User: The target is a bacterial ribonuclease domain-containing protein.

Target sequence: MTVAHWLRSRRWSVWLVALLSAVVMGCSAPSSPASSSTPTSSRATISATARPSDGLPTIREDQLPSEAQHTLNLIDAGGPFPFRRDGIVYHNNSGALPHHEDGWYREYTVVTPGVSGRGPRRIVCGSDAACFWTADHYSTFRRIVR

Starting minibinder: SEEEEELLKKIAKEIEKAEKEMKEIEDFFRYIFKEKGKSDKEFEEFLEENEEEIIEFLLRRFLRRLRGGGEEEEEEDELEEFMSRIYNRYFLQ

The two are predicted to dock like this:
Amino acid sequence: MTVAHWLRSRRWSVWLVALLSAVVMGCSAPSSPASSSTPTSSRATISATARPSDGLPTIREDQLPSEAQHTLNLIDAGGPFPFRRDGIVYHNNSGALPHHEDGWYREYTVVTPGVSGRGPRRIVCGSDAACFWTADHYSTFRRIVR
Amino acid sequence: SEEEEELLKKIAKEIEKAEKEMKEIEDFFRYIFKEKGKSDKEFEEFLEENEEEIIEFLLRRFLRRLRGGGEEEEEEDELEEFMSRIYNRYFLQ
Repeated sequence: MTVAHWLRSRRWSVWLVALLSAVVMGCSAPSSPASSSTPTSSRATISATARPSDGLPTIREDQLPSEAQHTLNLIDAGGPFPFRRDGIVYHNNSGALPHHEDGWYREYTVVTPGVSGRGPRRIVCGSDAACFWTADHYSTFRRIVR
Repeated sequence: SEEEEELLKKIAKEIEKAEKEMKEIEDFFRYIFKEKGKSDKEFEEFLEENEEEIIEFLLRRFLRRLRGGGEEEEEEDELEEFMSRIYNRYFLQ
């Protein structure tokens, strides 16, 4: 099997077309409208240099991709943020970051060029203003040095 | 008729959205596999292993949208949760 065959698989398109044909014959089901939900946004614009004490590798701010530097600027300004999930609590369940009480960390999207949607790049900042960079969906982090 | 044309336009729009969502899922995991030094073959095997689940997820969303359901923000959250679930199953187990 070849990568090119799967990457633009006509099977996926054929599947959609076939199921579309079945939908044209299908009947309707009840629907419910209901809009709700309020994003709770919380941010702490605390400027303070956190000391490195956790054994994590570091990365200087000027070594970050420009998109990550842009996200840091938005964090410093307190927004506005481009994604609805920017600023939500990061729970640190894996323990990849220094241990603190729940609610200590907030996460922010870093745009990945050429990748649709939010992609896997994030900055996570603690209440002590220490920020951490991940390019791999929270699996590994580097402490950002400003 | 105009009503048939309107329905066909709606269907075509929702197919295009499903194709964009498939691309978003592919791009996400391709980037991750590249970042982790995985081969193109490993990525292809990953897609094949998860193909049924991805198609089923996208089809369910497609049908829901045709019926007039689905809030855009809830759909964004749902897509994020789906990608995270597959990611965690593959990389964090």

Advisor: All structures and outcomes here are computed predictions, not measurements.

User: How do the binder swaps Met22 to Leu, Lys36 to Asn, Leu66 to Phe and Glu80 to Asp affect recognition of the target?

Advisor: Predicted recognition suffers greatly, so the start remains the incumbent. No reliable pose emerges. Met22 and Leu66 originally touch target Trp12 and Val23, while Lys36 pairs with target Asp136, and Glu80 with Arg118 and Arg122. Losing a charge and shortening an acid could undermine those salt bridges.

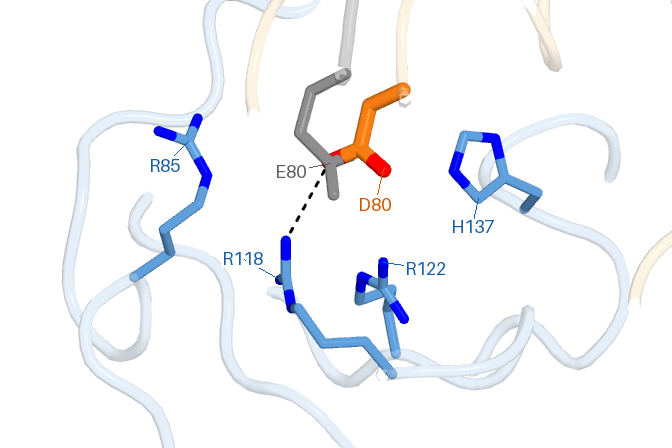
Glu80 to Asp near target Arg118 and Arg122, with the old side chain gray, the new orange and the target blue. These views use one predicted model apiece and draw its polar contacts as dashes; the text follows the consensus of the predictions, so the two can differ.

User: Do Arg67 to Glu and Asp77 to Lys sacrifice binding strength?

Advisor: No, predicted strength improves, and both are kept. Position 67, in helix 2, loses a faint touch on target Ala29. Position 77, in helix 3, trades its salt bridge with target Arg85 for packing, while binder Glu51 and Glu76 gain packing on target Arg11 and Arg84. Those gains may outweigh the lost charge pair.

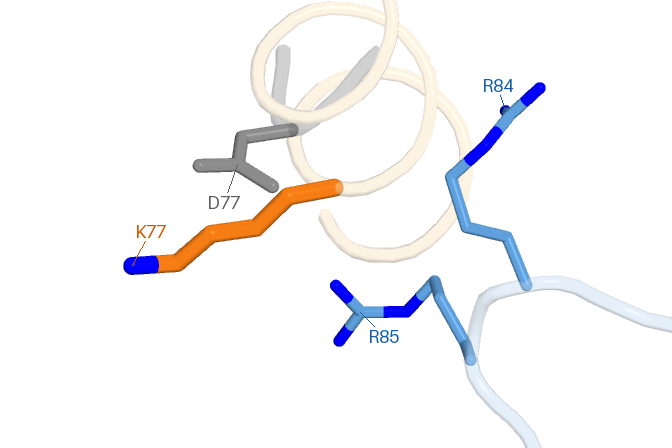
Asp77 to Lys beside target Arg84 and Arg85.

User: How would you characterise the impact of Glu26 to Ile, Phe28 to Gln, Leu47 to Arg and Phe62 to His on the bound state?

Advisor: The modelled bound state is destabilised, so the incumbent stays. Phe28, in helix 1, lies against target Gly119, Pro120 and His137, whereas Gln touches Val115 instead. Position 62 loses target Leu19, and the pose moves. Positions 26 and 47 make no consistent contact, so lost aromatic packing is a plausible cause.

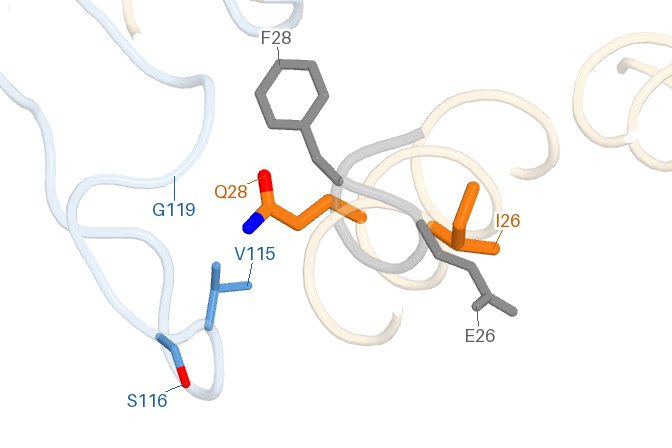
Phe28 to Gln and Glu26 to Ile near target Val115, Ser116 and Gly119, with the old binder overlaid on the new pose.

User: Explain how Ile32 to Met changes binding.

Advisor: It boosts predicted binding and joins the incumbent. Both side chains pack from helix 1 against target Pro120 and Asp136, and binder Tyr87 loses packing on target Ser139. The contacts don't explain the gain, though flexible, unbranched Met may fit this loop surface better.

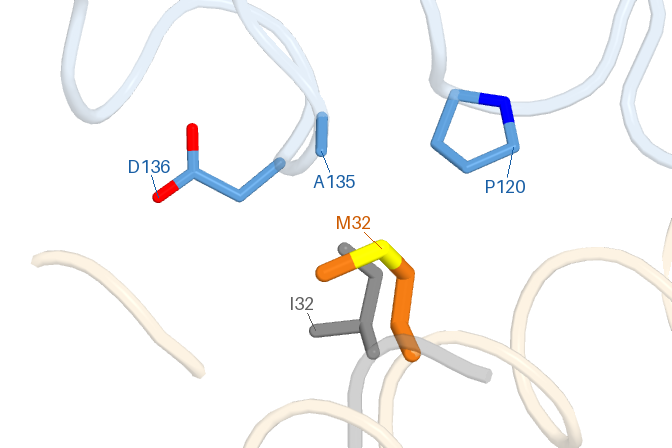
Ile32 to Met beside target Pro120 and Asp136.

User: Are Glu19 to Phe, Lys23 to Tyr and Glu51 to Asp expected to enhance or reduce affinity?

Advisor: They are expected to reduce it, and are dropped. Phe19 keeps target Leu16 and adds Trp12, while positions 23 and 51 still only graze target Ser116 and Arg11. The pose shifts, but the contacts offer no clear reason for the loss.

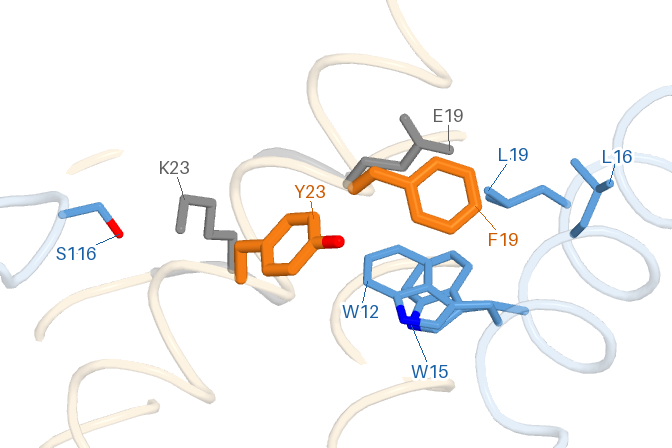
Glu19 to Phe and Lys23 to Tyr near target Trp12, Leu16 and Ser116.

User: Sort Glu21 to Leu, Met22 to Arg, Glu80 to Asp and Ser84 to Gly, taken together, into stronger binder, weaker binder or no change.

Advisor: A much weaker predicted binder, so the incumbent holds. Position 21 stays clear of the target, and position 22 keeps target Trp12. Asp80 retains its arginine partners and adds target Arg85, but sits near the like-charged target Glu107. Gly84 loses serine's hydrogen bond to target His137, and binder Lys36 and Tyr87 lose their bonds to target Asp136 as the pose moves. Repulsion and lost bonds may both contribute.

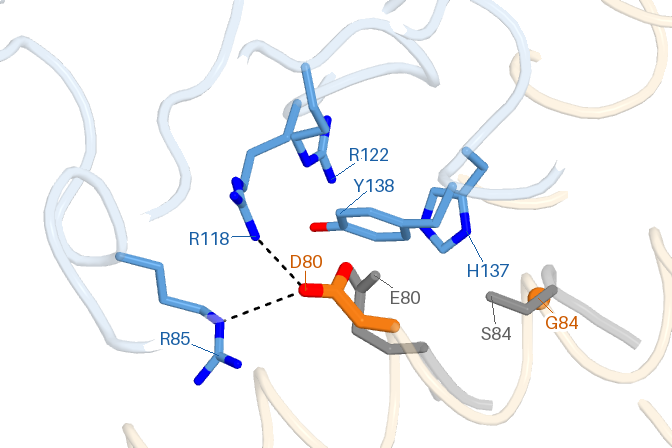
Glu80 to Asp and Ser84 to Gly near target Arg85, Arg118, Arg122 and His137.

User: Could you help me understand the effect of Glu73 to Asp on recognition?

Advisor: Predicted recognition suffers sharply, and the swap is dropped. Glu73, in helix 3, packs against target Arg84, whereas Asp forms salt bridges with Arg84 and Arg85. However, the pose shifts and binder Tyr87 loses packing on target His137. In this design, the shorter acid may gain its partners at the expense of the wider fit.

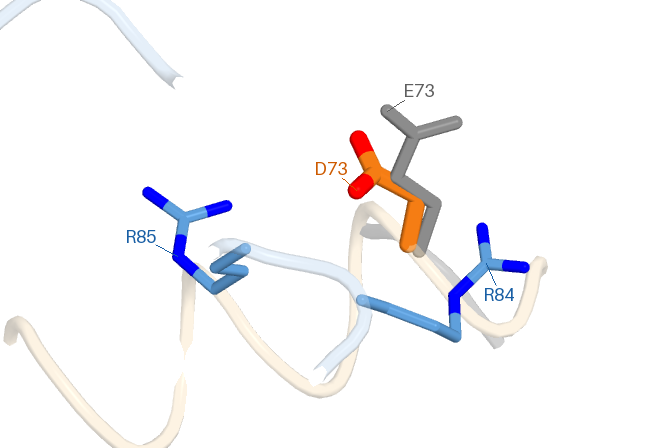
Glu73 to Asp at target Arg84 and Arg85, with the old binder overlaid on the new pose.

User: Do Phe28 to Ala, Glu44 to Gln, Glu72 to Leu and Glu76 to Tyr cost binding strength?

Advisor: Yes, predicted strength falls steeply, and the incumbent stays. The binder has no dependable placement. Glu44 has no regular partner, but the other swaps remove the ring against target Pro120 and the acids paired with target Arg84. Either loss could matter.

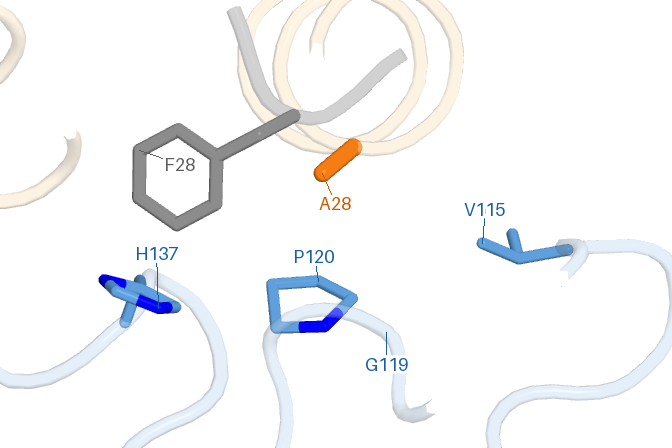
Phe28 to Ala near target Gly119, Pro120 and His137.

User: What is the impact of Glu76 to Asp and Ser84 to Ala on the bound state?

Advisor: The computed bound state is destabilised, so neither is kept. Asp76 retains the salt bridge to target Arg84 and moves its packing to Arg85. Ala84 cannot make serine's hydrogen bond to target His137, and binder Tyr87 and Glu73 lose packing as the pose shifts. The missing hydroxyl is a suspect, though not isolated.

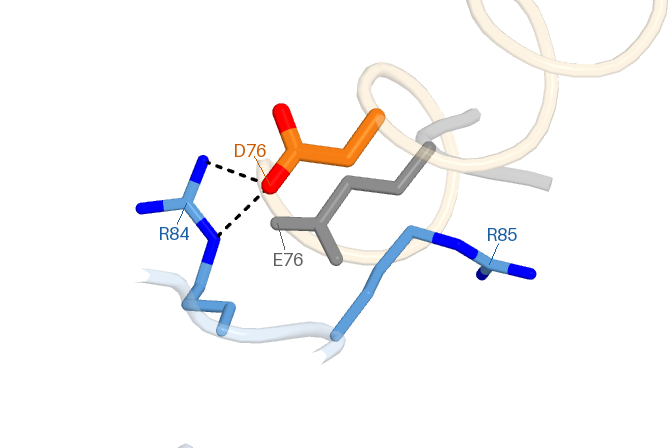
Glu76 to Asp beside target Arg84 and Arg85.

User: Briefly, how do Tyr31 to Glu, Phe43 to Leu and Tyr87 to Gln change binding?

Advisor: They boost predicted binding and make a new incumbent. Glu31 keeps the packing on target Thr112, Val115 and Pro120 but loses a hydrogen bond to Arg121, while position 43 stays off the interface. Gln87 preserves bonds to the target's Asp136 backbone and Ser139 and adds bonds to His137, perhaps because its amide both donates and accepts. In the shifted pose, helix 1 also gains packing on target Ser116, Ala135 and Asp136.

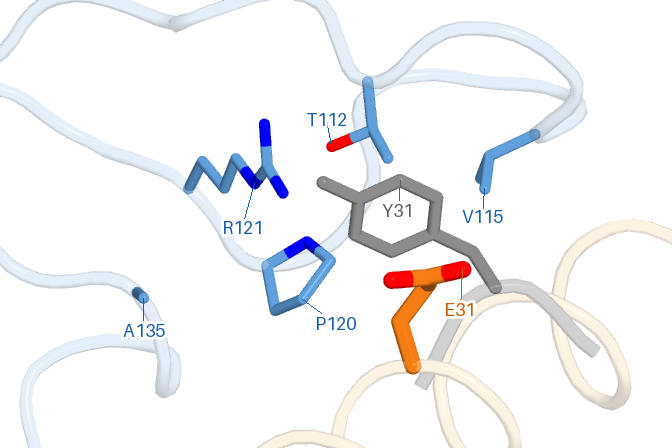
Tyr31 to Glu near target Thr112, Val115, Pro120 and Arg121.

User: On this incumbent, is Glu73 to Asp expected to enhance or reduce affinity?

Advisor: It is expected to do neither, and is not kept. Asp73 retains packing on target Arg84 and adds a salt bridge to Arg85, while binder Leu59 loses target Trp15. The contrast with the earlier step suggests that this swap's effect depends on the surrounding design.

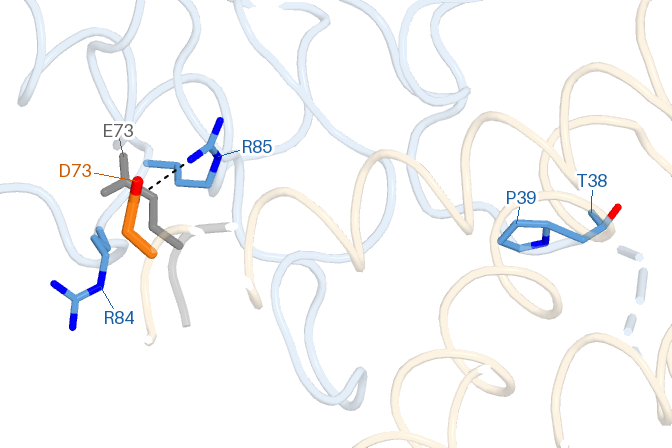
Glu73 to Asp beside target Arg84 and Arg85.

User: Which bin suits Ile11 to His, Phe28 to Leu, Met32 to Phe and Glu72 to Met: stronger, weaker or no change?

Advisor: Far weaker in the prediction, leaving the incumbent in place. No trustworthy pose forms. Ile11's packing on target Leu20, the fit of Phe28 and Met32 around target Pro120, and Glu72's salt bridge to target Arg84 are all at stake, so blame cannot be assigned.

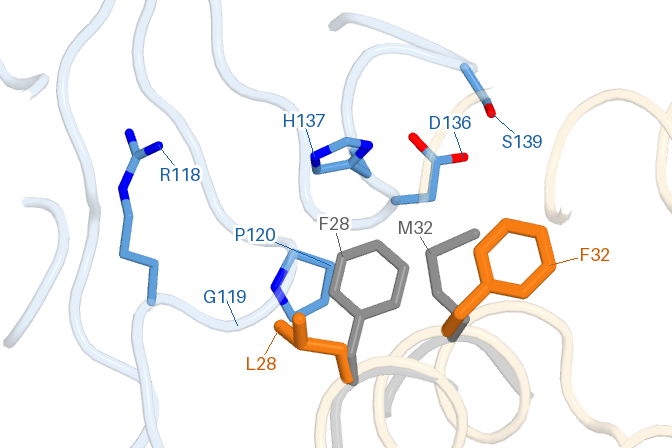
Phe28 to Leu and Met32 to Phe near target Pro120, Asp136 and His137, with the variant overlaid on the earlier pose.

User: How do Met22 to Lys, Glu71 to Thr, Glu73 to Asp and Glu76 to Asp affect recognition?

Advisor: Predicted recognition improves, and all four are carried forward. Position 22 moves from target Arg8 to Trp12, and loop position 71 stays out of contact. Asp73 exchanges packing on target Arg84 for a salt bridge with Arg85, while Asp76 stays paired with Arg84 and packs on Arg85. The acids may share these arginines well, but Asp73 alone gives no gain.

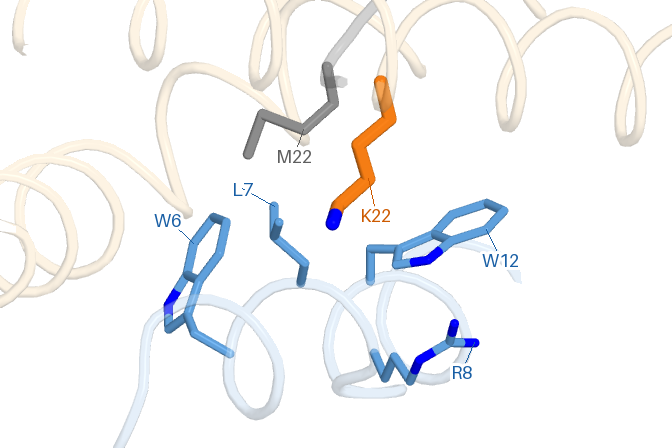
Met22 to Lys near target Arg8 and Trp12.

User: Do Lys23 to Leu, Phe28 to Arg and Phe62 to Tyr sacrifice strength?

Advisor: Yes, a great deal of predicted strength, so the incumbent stands. The pose becomes uncertain. In the incumbent, Lys23 packs on target Ser116 and Phe62 only brushes target Leu20. Putting a charge in place of Phe28's ring against target Pro120 may be the larger disruption.

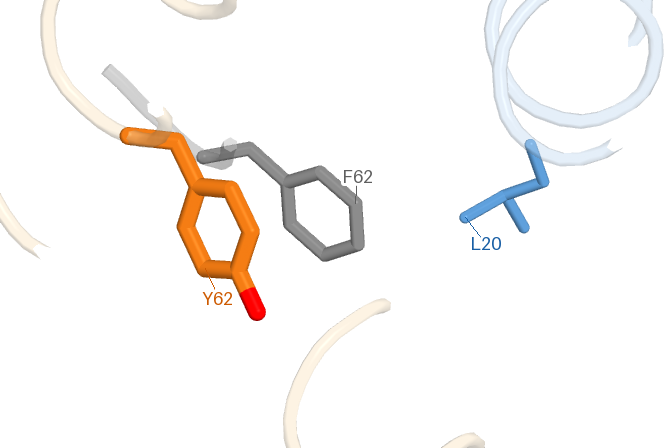
Phe62 to Tyr near target Leu20, with the variant overlaid on the earlier pose.

User: How would you characterise the bound state with Leu59 to Val and Asp76 to Tyr?

Advisor: It is predicted to be severely destabilised, and both swaps are dropped. No convincing pose remains. Shorter Val may not reach target Leu19 as Leu59 does, and uncharged Tyr cannot replace Asp76's salt bridge to target Arg84.

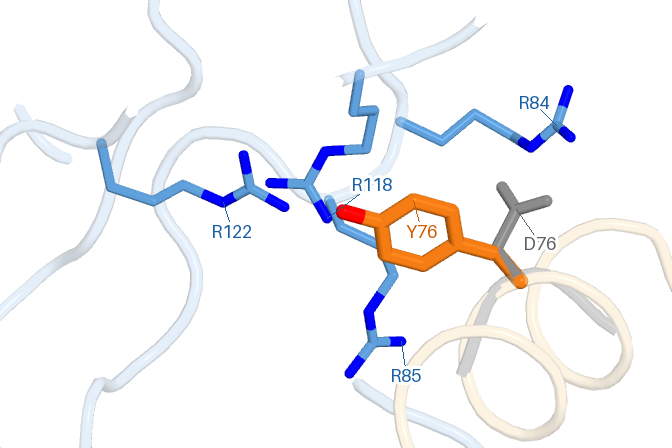
Asp76 to Tyr near target Arg84 and Arg85, with the variant overlaid on the earlier pose.

User: How do Leu47 to Val, Glu52 to Met and Lys77 to Gln change binding?

Advisor: They leave predicted binding about as is, so the incumbent stays. Position 47 loses faint contact with target Trp6 and Leu7, position 52 remains unengaged, and position 77 loosens against target Arg85. The pose shifts and binder Ile55 loses target Trp12, apparently at little net cost.

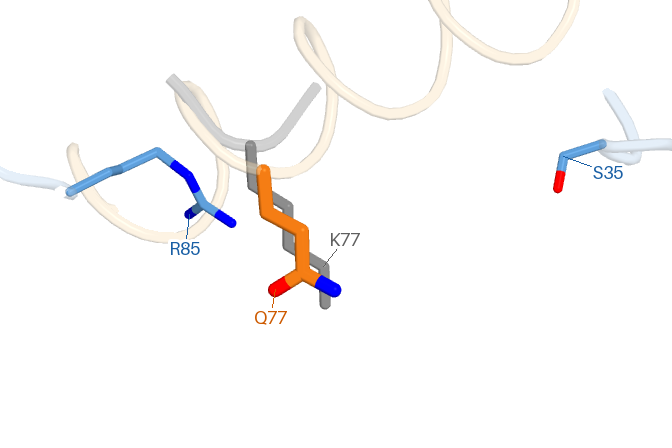
Lys77 to Gln near target Ser35 and Arg85.

User: Which design is best overall, and what does this target want?

Advisor: The incumbent from the step that introduces Lys22 is predicted to bind far better than the start.

Final sequence: SEEEEELLKKIAKEIEKAEKEKKEIEDFFREMFKEKGKSDKELEEFLEENEEEIIEFLLRRFLRRLEGGGTEDEEDKELEEFMSRIQNRYFLQ

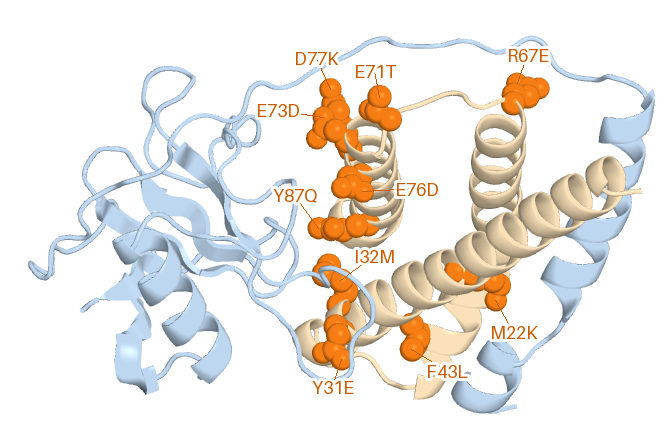
The final complex, with the target pale blue, the binder pale orange and side chains changed from the start as orange spheres.

The predictions favor Phe28 and Met32 against the target's Pro120 region, with binder Asp27 hydrogen bonding to target Ser116 and binder Lys36 pairing with target Asp136. Gln87 offers an amide suited to the target's Asp136 to Ser139 loop. Nonpolar Ile55, Leu59 and Leu63 cover target Trp12, Trp15, Leu19 and Val23. Acids at binder positions 72, 73 and 76 meet target Arg84 and Arg85, while Glu80 reaches target Arg118 and Arg122.

The predictions argue against replacing Phe28, shortening Glu80, putting Tyr at 76 or removing Ser84's hydroxyl, although each appears only alongside other swaps. They favor added salt bridges only when the wider fit survives.